Recognition of a HicB-like antitoxin by a nanobody

The target was a bacterial HicB-like antitoxin domain-containing protein: MAKKSMRYTATDGKMVLVLEVAEEGGFTVTAPFIPGLDTEAETLEEAFAMAKDCAAALKSARAQMARRRKRISRSDTR

The starting nanobody, numbered sequentially along its chain, was: QVQLVESGGGLVQPGRSLRLSCAASGYSFDHRSLAWYRQAPGKQRELVASITSNGMTLYADSVKGRFTISRDNGKNTVYLQMNSLKPEDTAVYYCNVHGLPYWGQGTQVTVSS

The predicted pose of the binder on its target:
């Protein structure tokens, strides 16, 4: 039988996270104000550490994708 | 010897407030995450709220906006302010230090007309 997942809302005073208990243990972590943030953690402290790392990775990946689009455009004009 | 003593429970009408306290002896709360759990008869113990050493907080959605966890490291005490109490909040409430297997006797909260 499927278990009902417990859902929690957490904050460090700046970032807000939603934590849901995962079937394998720990939490799945999302951020209502940071689209695309999705990570996992075993503890509240880890949740914020992982969320900050994930937010930084999202920012970097989006900048990298913008640079790749620019390179592809130059390549097309060879 | 580590001891945890929960207090502040009682019988109250719906919509009223209670403030729970948990004091530790034989152990300092410094640098540890603290939590309140509750257990109703016939149910599993569930996490209600947590607070880290640097003040991050977590609340079960069923109590978010009504309950507030706080800590006073100088008094080695964690608190749970419970506002707008509902019959569904009826349970024995326990505090816990994350990573340690110590539990007190708990404090009974009963919300009934």
């Amino acid at each position: 039988m499927a278990k009902k997942s417990m859902r929690y809302t957490a904050t460090d005073g700046k970032m807000v996270l939603v934590l849901e208990v995962a079937e394998e243990g720990g939490f799945t972590v999302t951020a209502p104000f940071i689209p695309g943030l999705d990570t996992e953690a075993e503890t509240l402290e880890e949740a914020f550490a992982m969320a900050k790392d994930c937010a930084a990775a999202l920012k970097s990946a989006r900048a990298q994708m913008a640079r790749r689009r620019k390179r592809i455009s130059r390549s097309d004009t060879r | 010897q580590v001891q945890l003593v929960e207090s502040g429970g009682g019988l109250v009408q719906p919509g009223r407030s209670l403030r729970l306290s948990c004091a530790a002896s034989g152990y300092s709360f410094d640098h540890r995450s603290l939590a309140w759990y509750r257990q109703a008869p016939g149910k599993q113990r569930e996490l209600v709220a947590s607070i880290t050493s640097n003040g991050m907080t977590l609340y079960a959605d069923s109590v978010k906006g009504r309950f507030t966890i706080s800590r006073d490291n100088g008094k080695n005490t964690v608190y749970l302010q419970m506002n707008s109490l509902k019959p569904e909040d009826t349970a024995v409430y326990y505090c816990n230090v994350h990573g340690l297997p110590y539990w007190g006797q708990g404090t009974q909260v009963t919300v009934s007309s």

Every structure and outcome here was computed, and none was confirmed by experiment.

The first mutant combined Thr52→Phe, Ser53→Arg, Met56→Tyr and Tyr59→Leu in the nanobody's CDR2, and it gave a large predicted loss. In the starting design, Thr52 had rested against the target's Leu44 and Glu45, while Met56 covered those helical residues along with Asp12 and Phe48. Tyr59 had paired its backbone with the target's Thr9, and Ser53 had no regular partner. The mutant could not be placed reliably, perhaps because two new aromatic rings crowded the helix.

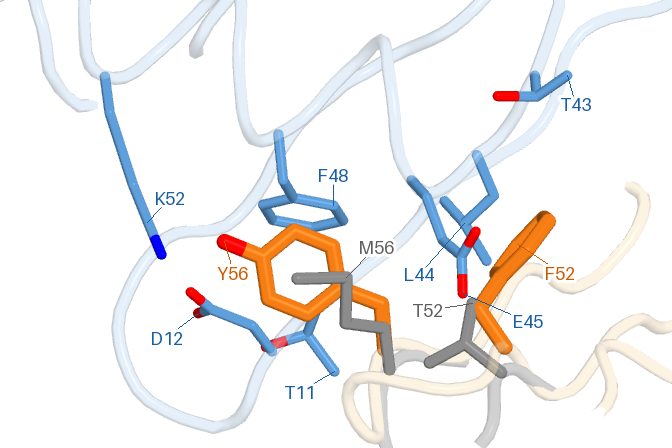
Met56→Tyr and Thr52→Phe are laid onto the earlier pose near target Leu44, Glu45 and Phe48, with old side chains gray, new ones orange and target residues blue. Each close-up shows one of several predicted models, with close polar atoms joined by dashes; a bond that most other predictions lack is treated as absent in the text.

Thr57→Leu with Leu58→Phe, also in CDR2, ranked far lower than the starting design and left the binding mode uncertain. Thr57 had formed a backbone hydrogen bond with the target's Thr11. Leu58 had nestled among target Tyr8, Ala10 and Leu44, bridging a strand and a helix, where a rigid ring may have fitted poorly.

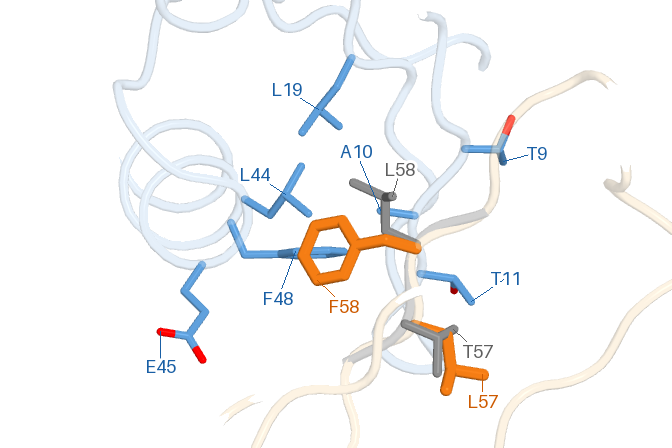
Leu58→Phe and Thr57→Leu are shown near target Ala10, Thr11 and Leu44.

Ser33→Gly in CDR1, together with Thr52→Ile, Thr57→Glu and Tyr59→Arg, came out behind in the prediction. Ser33 had only grazed the target's Glu45. The other swaps altered a helix contact and both CDR2 residues that paired with the target strand. With no dependable pose, the cause could not be traced.

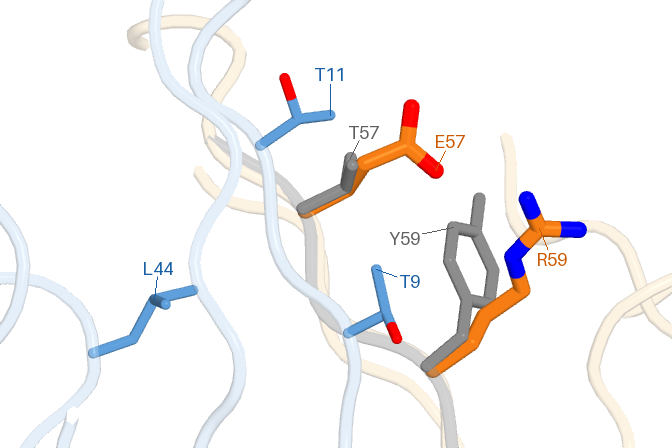
Thr57→Glu and Tyr59→Arg appear with target Thr9, Thr11 and Leu44.

The set Ser33→Gly, Thr52→Ser, Thr57→Ser and Leu58→Ser was predicted to destabilize the complex severely, and no clear pose emerged. Each swap shortened a side chain. Positions 52 and 58 both gave up carbon that had touched the target's Leu44, which probably left too little nonpolar surface to bury.

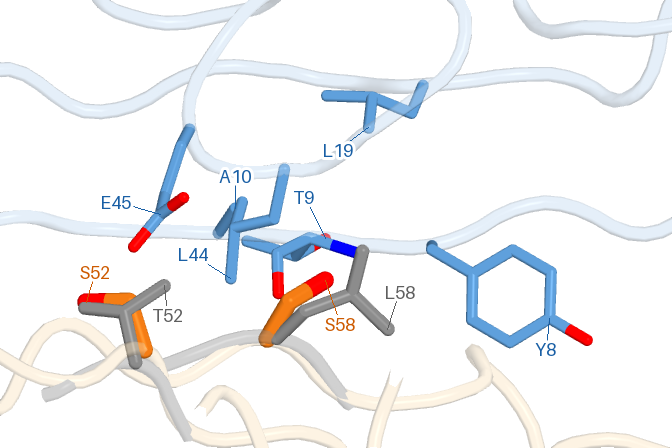
Leu58→Ser and Thr52→Ser are overlaid on the earlier pose beside target Tyr8, Ala10, Leu44 and Glu45.

For Leu58→Lys and Tyr59→Ile, the predicted loss was again large. Lysine brought a charge to the spot between target Tyr8, Ala10 and Leu44, and burying a charge without a partner is usually costly. The pose was too uncertain to show whether isoleucine kept the backbone bond to the target's Thr9.

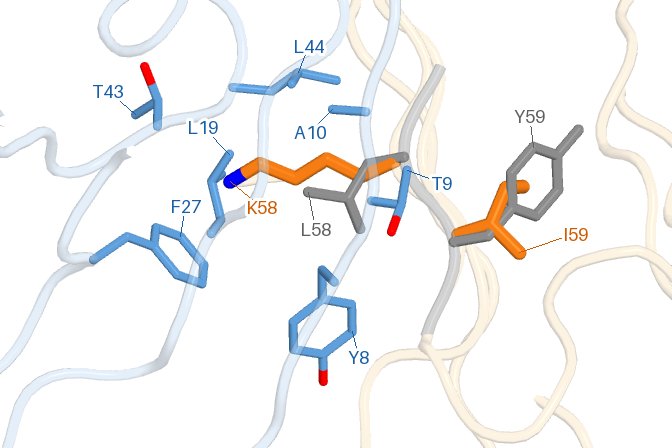
Leu58→Lys and Tyr59→Ile are superimposed on the earlier pose near target Tyr8, Thr9, Ala10 and Leu44.

A mutant carrying Met56→Trp, Thr57→His, Leu58→Gln and Tyr59→Thr fell far behind in the prediction. It rewrote the whole stretch that had lain along the target's Thr9 to Thr11, and it found no convincing position. A bulky indole near target Phe48 and a polar amide near Leu44 were both plausible burdens.

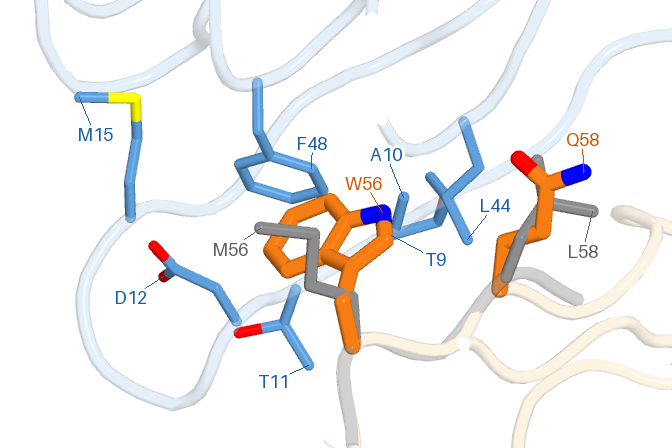
Met56→Trp and Leu58→Gln are laid onto the earlier pose near target Ala10, Asp12, Leu44 and Phe48.

Ser50→Asp, Thr52→Ser, Thr57→Ser and Leu58→Ile, all in CDR2, ranked much lower and gave no trustworthy pose. Ser50 had made no lasting contact. Isoleucine preserved the hydrophobic character of position 58 but branches closer to the backbone, so shape may have mattered there. The new charge and the two trimmed threonines could equally have contributed.

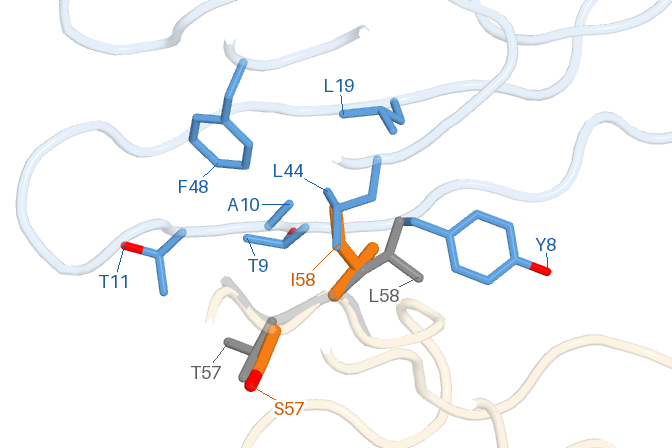
Leu58→Ile and Thr57→Ser are overlaid on the earlier pose with target Tyr8, Ala10, Thr11 and Leu44.

His31→Gly in CDR1, with His98→Gln, Gly99→Arg and Leu100→Gly in CDR3, produced a predicted gain. His98 had leaned on the target's Thr43. Gln98 did not, and Arg99 only brushed that residue, while positions 31 and 100 remained without partners. Elsewhere, the nanobody's Ser33 now hydrogen-bonded to target Glu45, and Met56 no longer packed against it. The swapped residues' own contacts did not explain the gain, which may have been indirect. All four swaps were carried forward in the new running best.

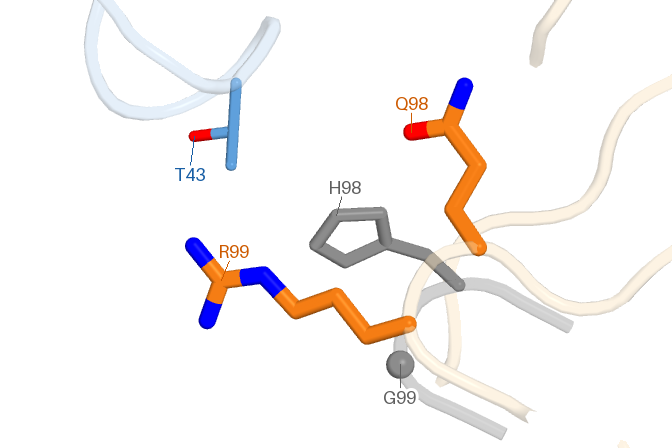
Gly99→Arg and His98→Gln are shown beside target Thr43.

Phe29→Ile, Asp30→Ala, Met56→Asn and Thr57→Glu came out far behind the running best in the prediction, with the pose unresolved. The two CDR1 positions had made no steady contact. Met56 had touched the target's Asp12, Leu44 and Phe48, and a polar asparagine may have been a poor match for the two hydrophobic members of that group.

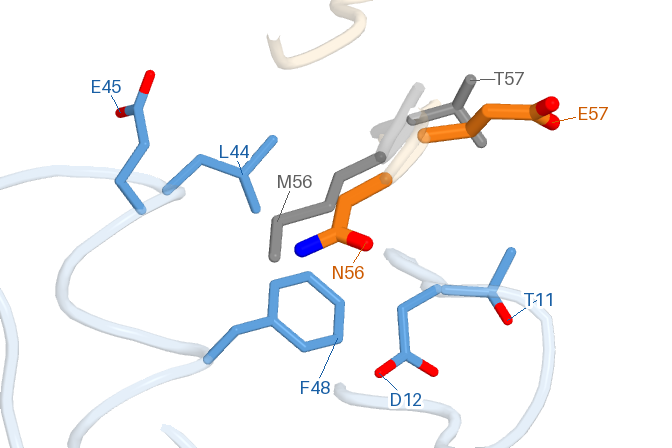
Met56→Asn and Thr57→Glu appear near target Thr11, Asp12, Leu44 and Phe48.

A large predicted loss also followed Asn54→Ser, Met56→Asn, Gln98→Arg and Pro101→Asn. Of the residues replaced, only Met56 had been in regular contact with the target. Asparagine at 56 had now appeared in two mutants that could not be placed, which strengthened the suspicion without isolating it.

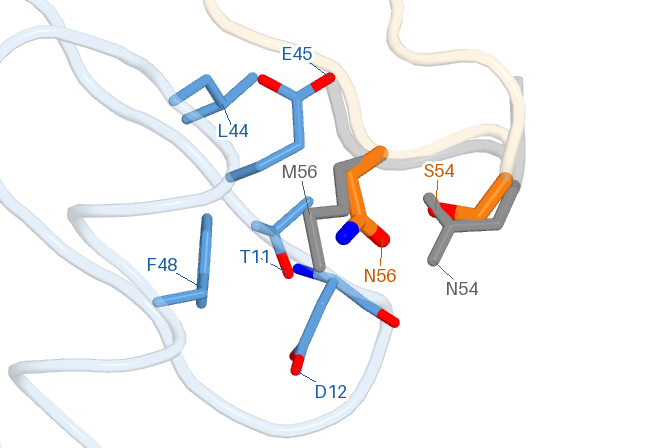
Met56→Asn and Asn54→Ser are superimposed on the earlier pose near target Asp12, Leu44 and Phe48.

Ser33→Phe paired with Leu58→His was predicted to destabilize the complex greatly. Phenylalanine lacked the hydroxyl that could bond to the target's Glu45, and histidine put a polar ring where leucine had met target Tyr8, Ala10 and Leu44. Either might have accounted for the absence of a credible pose.

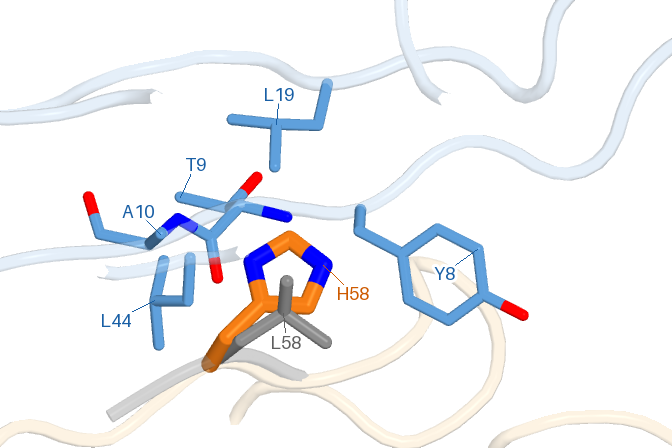
Leu58→His is laid onto the earlier pose among target Tyr8, Ala10 and Leu44.

With Met56→Ile and Leu58→Tyr, the nanobody ranked far lower, and its placement was doubtful. Both original side chains had touched the target's Leu44. The replacements were still largely hydrophobic, which suggested that nonpolar character was not enough when the shapes changed to a branched stub and a long ring.

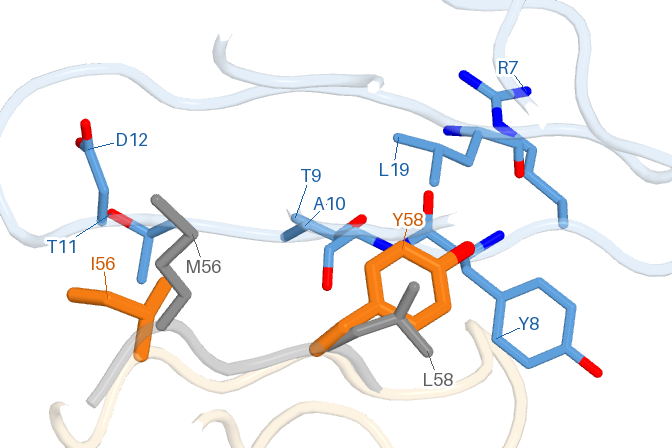
Met56→Ile and Leu58→Tyr are overlaid on the earlier pose near target Tyr8, Ala10 and Asp12.

Asp30→Ala, Asn54→Ser, Thr57→Glu and Pro101→Asn gave a predicted loss. Glu57 kept the backbone bond to the target's Thr11, and the other three positions had no steady contact before or after. The nanobody's Met56 regained target Glu45, but Ser33 lost its hydrogen bond to that residue, and framework Leu47 lost a backbone hydrogen bond to target Tyr8. A small shift of the whole interface seemed the likeliest cost.

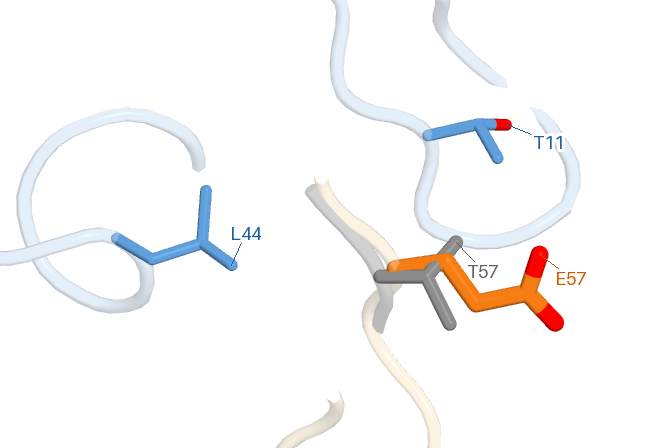
Thr57→Glu is shown with target Thr11 and Leu44.

The combination of Ser33→Gln, Leu58→Asn, Tyr59→Met and Arg99→Lys trailed the running best by a wide margin in the prediction. Arg99 had hardly touched the target, so the likelier causes were the longer side chain facing target Glu45 and the polar one in leucine's hydrophobic niche. No reliable pose was available to distinguish them.

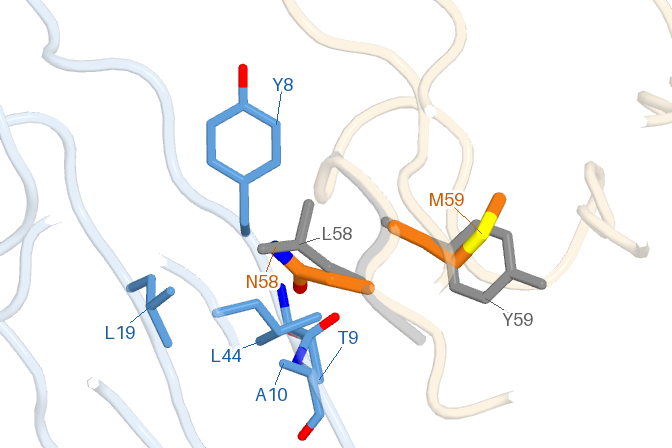
Leu58→Asn and Tyr59→Met are laid onto the earlier pose beside target Tyr8, Thr9, Ala10 and Leu44.

Ser33→Asp, Thr52→Asn, Thr57→Ile and Tyr59→His ranked lower. Ile57 and His59 preserved the backbone bonds to the target's Thr11 and Thr9, showing that this pairing could survive new side chains. However, Asp33 lost the bond to target Glu45, as might be expected of like charges, and Asn52 only skimmed Leu44 and Glu45. New packing of the nanobody's Met56 on Glu45, and of Asp61 on target Tyr8, apparently did not compensate.

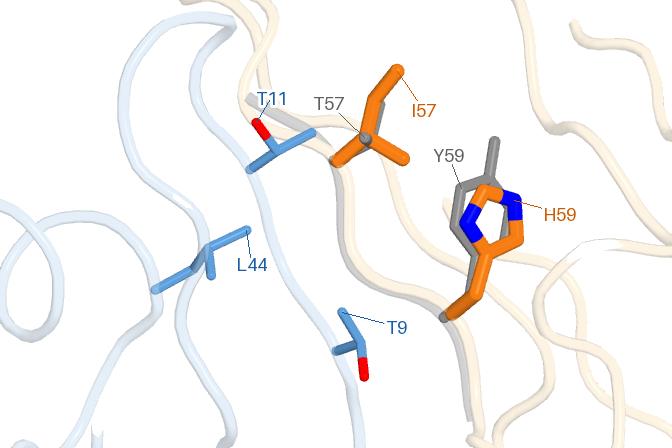
Thr57→Ile and Tyr59→His appear with target Thr9, Thr11 and Leu44.

Leu58→Tyr and Tyr59→Gln together brought a steep predicted loss and no well-defined complex. Glutamine could in principle have kept the backbone bond to the target's Thr9. Suspicion therefore fell more on the tyrosine at 58, which may have been too large for the space between target Tyr8, Ala10 and Leu44.

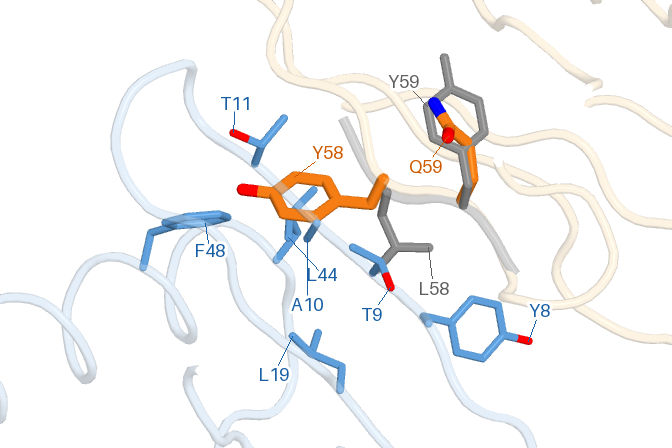
Leu58→Tyr and Tyr59→Gln are superimposed on the earlier pose near target Tyr8, Thr9, Ala10 and Leu44.

Phe29→Ile, Arg32→Asn, Met56→Tyr and Thr57→Glu were predicted to destabilize the complex. Tyr56 kept methionine's contacts with target Asp12, Leu44 and Phe48, reached Glu45 and hydrogen-bonded to Lys52. Glu57 held its backbone bond, and the CDR1 positions stayed out of contact. Yet the nanobody's Leu47 lost its hydrogen bond to target Tyr8, and Leu58 left Ala10. The added contacts on the helix may have come at the expense of the fit along the strand.

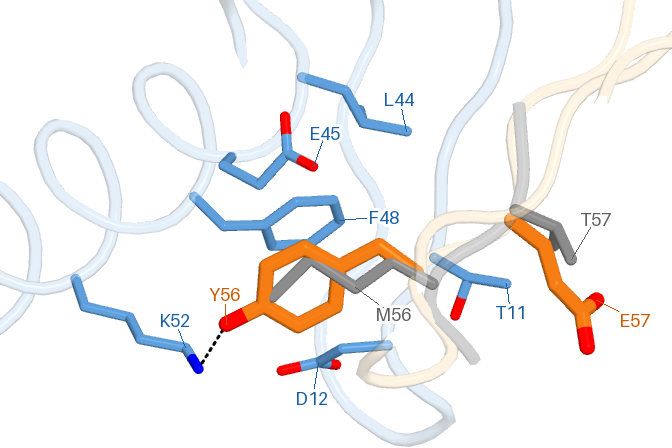
Met56→Tyr and Thr57→Glu are shown near target Thr11, Asp12, Phe48 and Lys52.

Gly55→His with Thr57→Leu, both in CDR2, came out ahead in the prediction. Leu57 retained the backbone bond to the target's Thr11 and also packed against it, while His55 touched it lightly where glycine had made no contact. The nanobody's Glu46 gained packing on target Met6, and Met56 on Glu45. Better coverage of the strand may have helped, though neither swap could be credited alone. Leu57 had earlier ranked far lower alongside Phe58, which now pointed to the phenylalanine. This mutant became the running best.

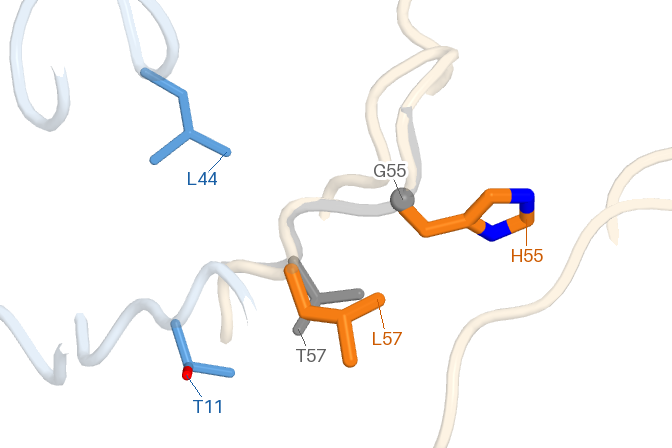
Thr57→Leu and Gly55→His appear beside target Thr11 and Leu44.

Arg32→Asp, Asn54→Ser, Met56→Ala and Pro101→Asn ranked higher than that running best. Ala56 still touched the target's Asp12 and Phe48 but gave up Leu44 and Glu45, and the other three positions made no steady contact before or after. Leu57 lost its packing on target Thr11, and Asp61 lost a hydrogen bond to the backbone of Thr9. These contacts did not explain the gain, although a small side chain at 56 may have eased the fit. All four swaps were kept.

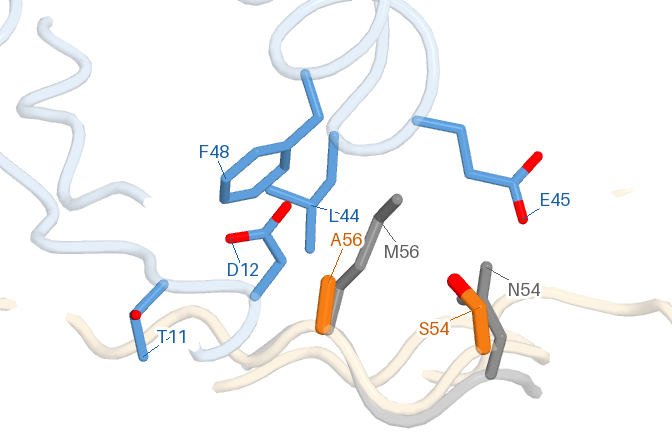
Met56→Ala and Asn54→Ser are shown near target Asp12, Leu44, Glu45 and Phe48.

That mutant was the best design overall. It ranked far higher than the start, with moderate confidence in its predicted interface, and its sequence was: QVQLVESGGGLVQPGRSLRLSCAASGYSFDGDSLAWYRQAPGKQRELVASITSSHALLYADSVKGRFTISRDNGKNTVYLQMNSLKPEDTAVYYCNVQRGNYWGQGTQVTVSS

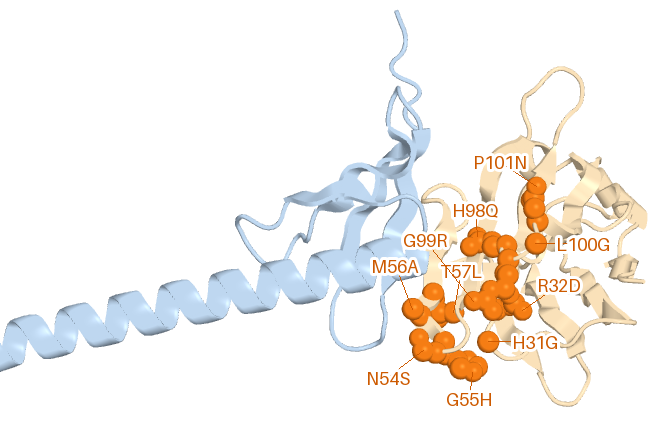
The whole final complex is shown with the target pale blue, the nanobody pale orange and side chains that differ from the start as orange spheres.

The predictions favored a binder that lay along the target's strand from Arg7 to Thr11, with the backbones of nanobody residues 57, 59 and 61 bonded to Thr11, Thr9 and Arg7. Framework residues, which were never varied, completed this edge. Asp61 formed a salt bridge with target Arg7, Leu47 and Ala60 packed on Tyr8, and Lys64 hydrogen-bonded to Thr9.

Among side chains, the predictions most consistently favored leucine at 58, between target Tyr8, Ala10 and Leu44. Every mutant that replaced it ranked far lower, although always with other swaps present. They also favored a small hydroxyl at 33 for target Glu45, threonine at 52 against the helix, leucine at 57 and the original tyrosine at 59. At 56, a small nonpolar alanine beside target Asp12 and Phe48 sufficed. The choices to avoid, judging from these combined swaps, were aromatic, polar or charged residues at 58, large rings or asparagine at 56, glutamate at 57 and an acid facing Glu45.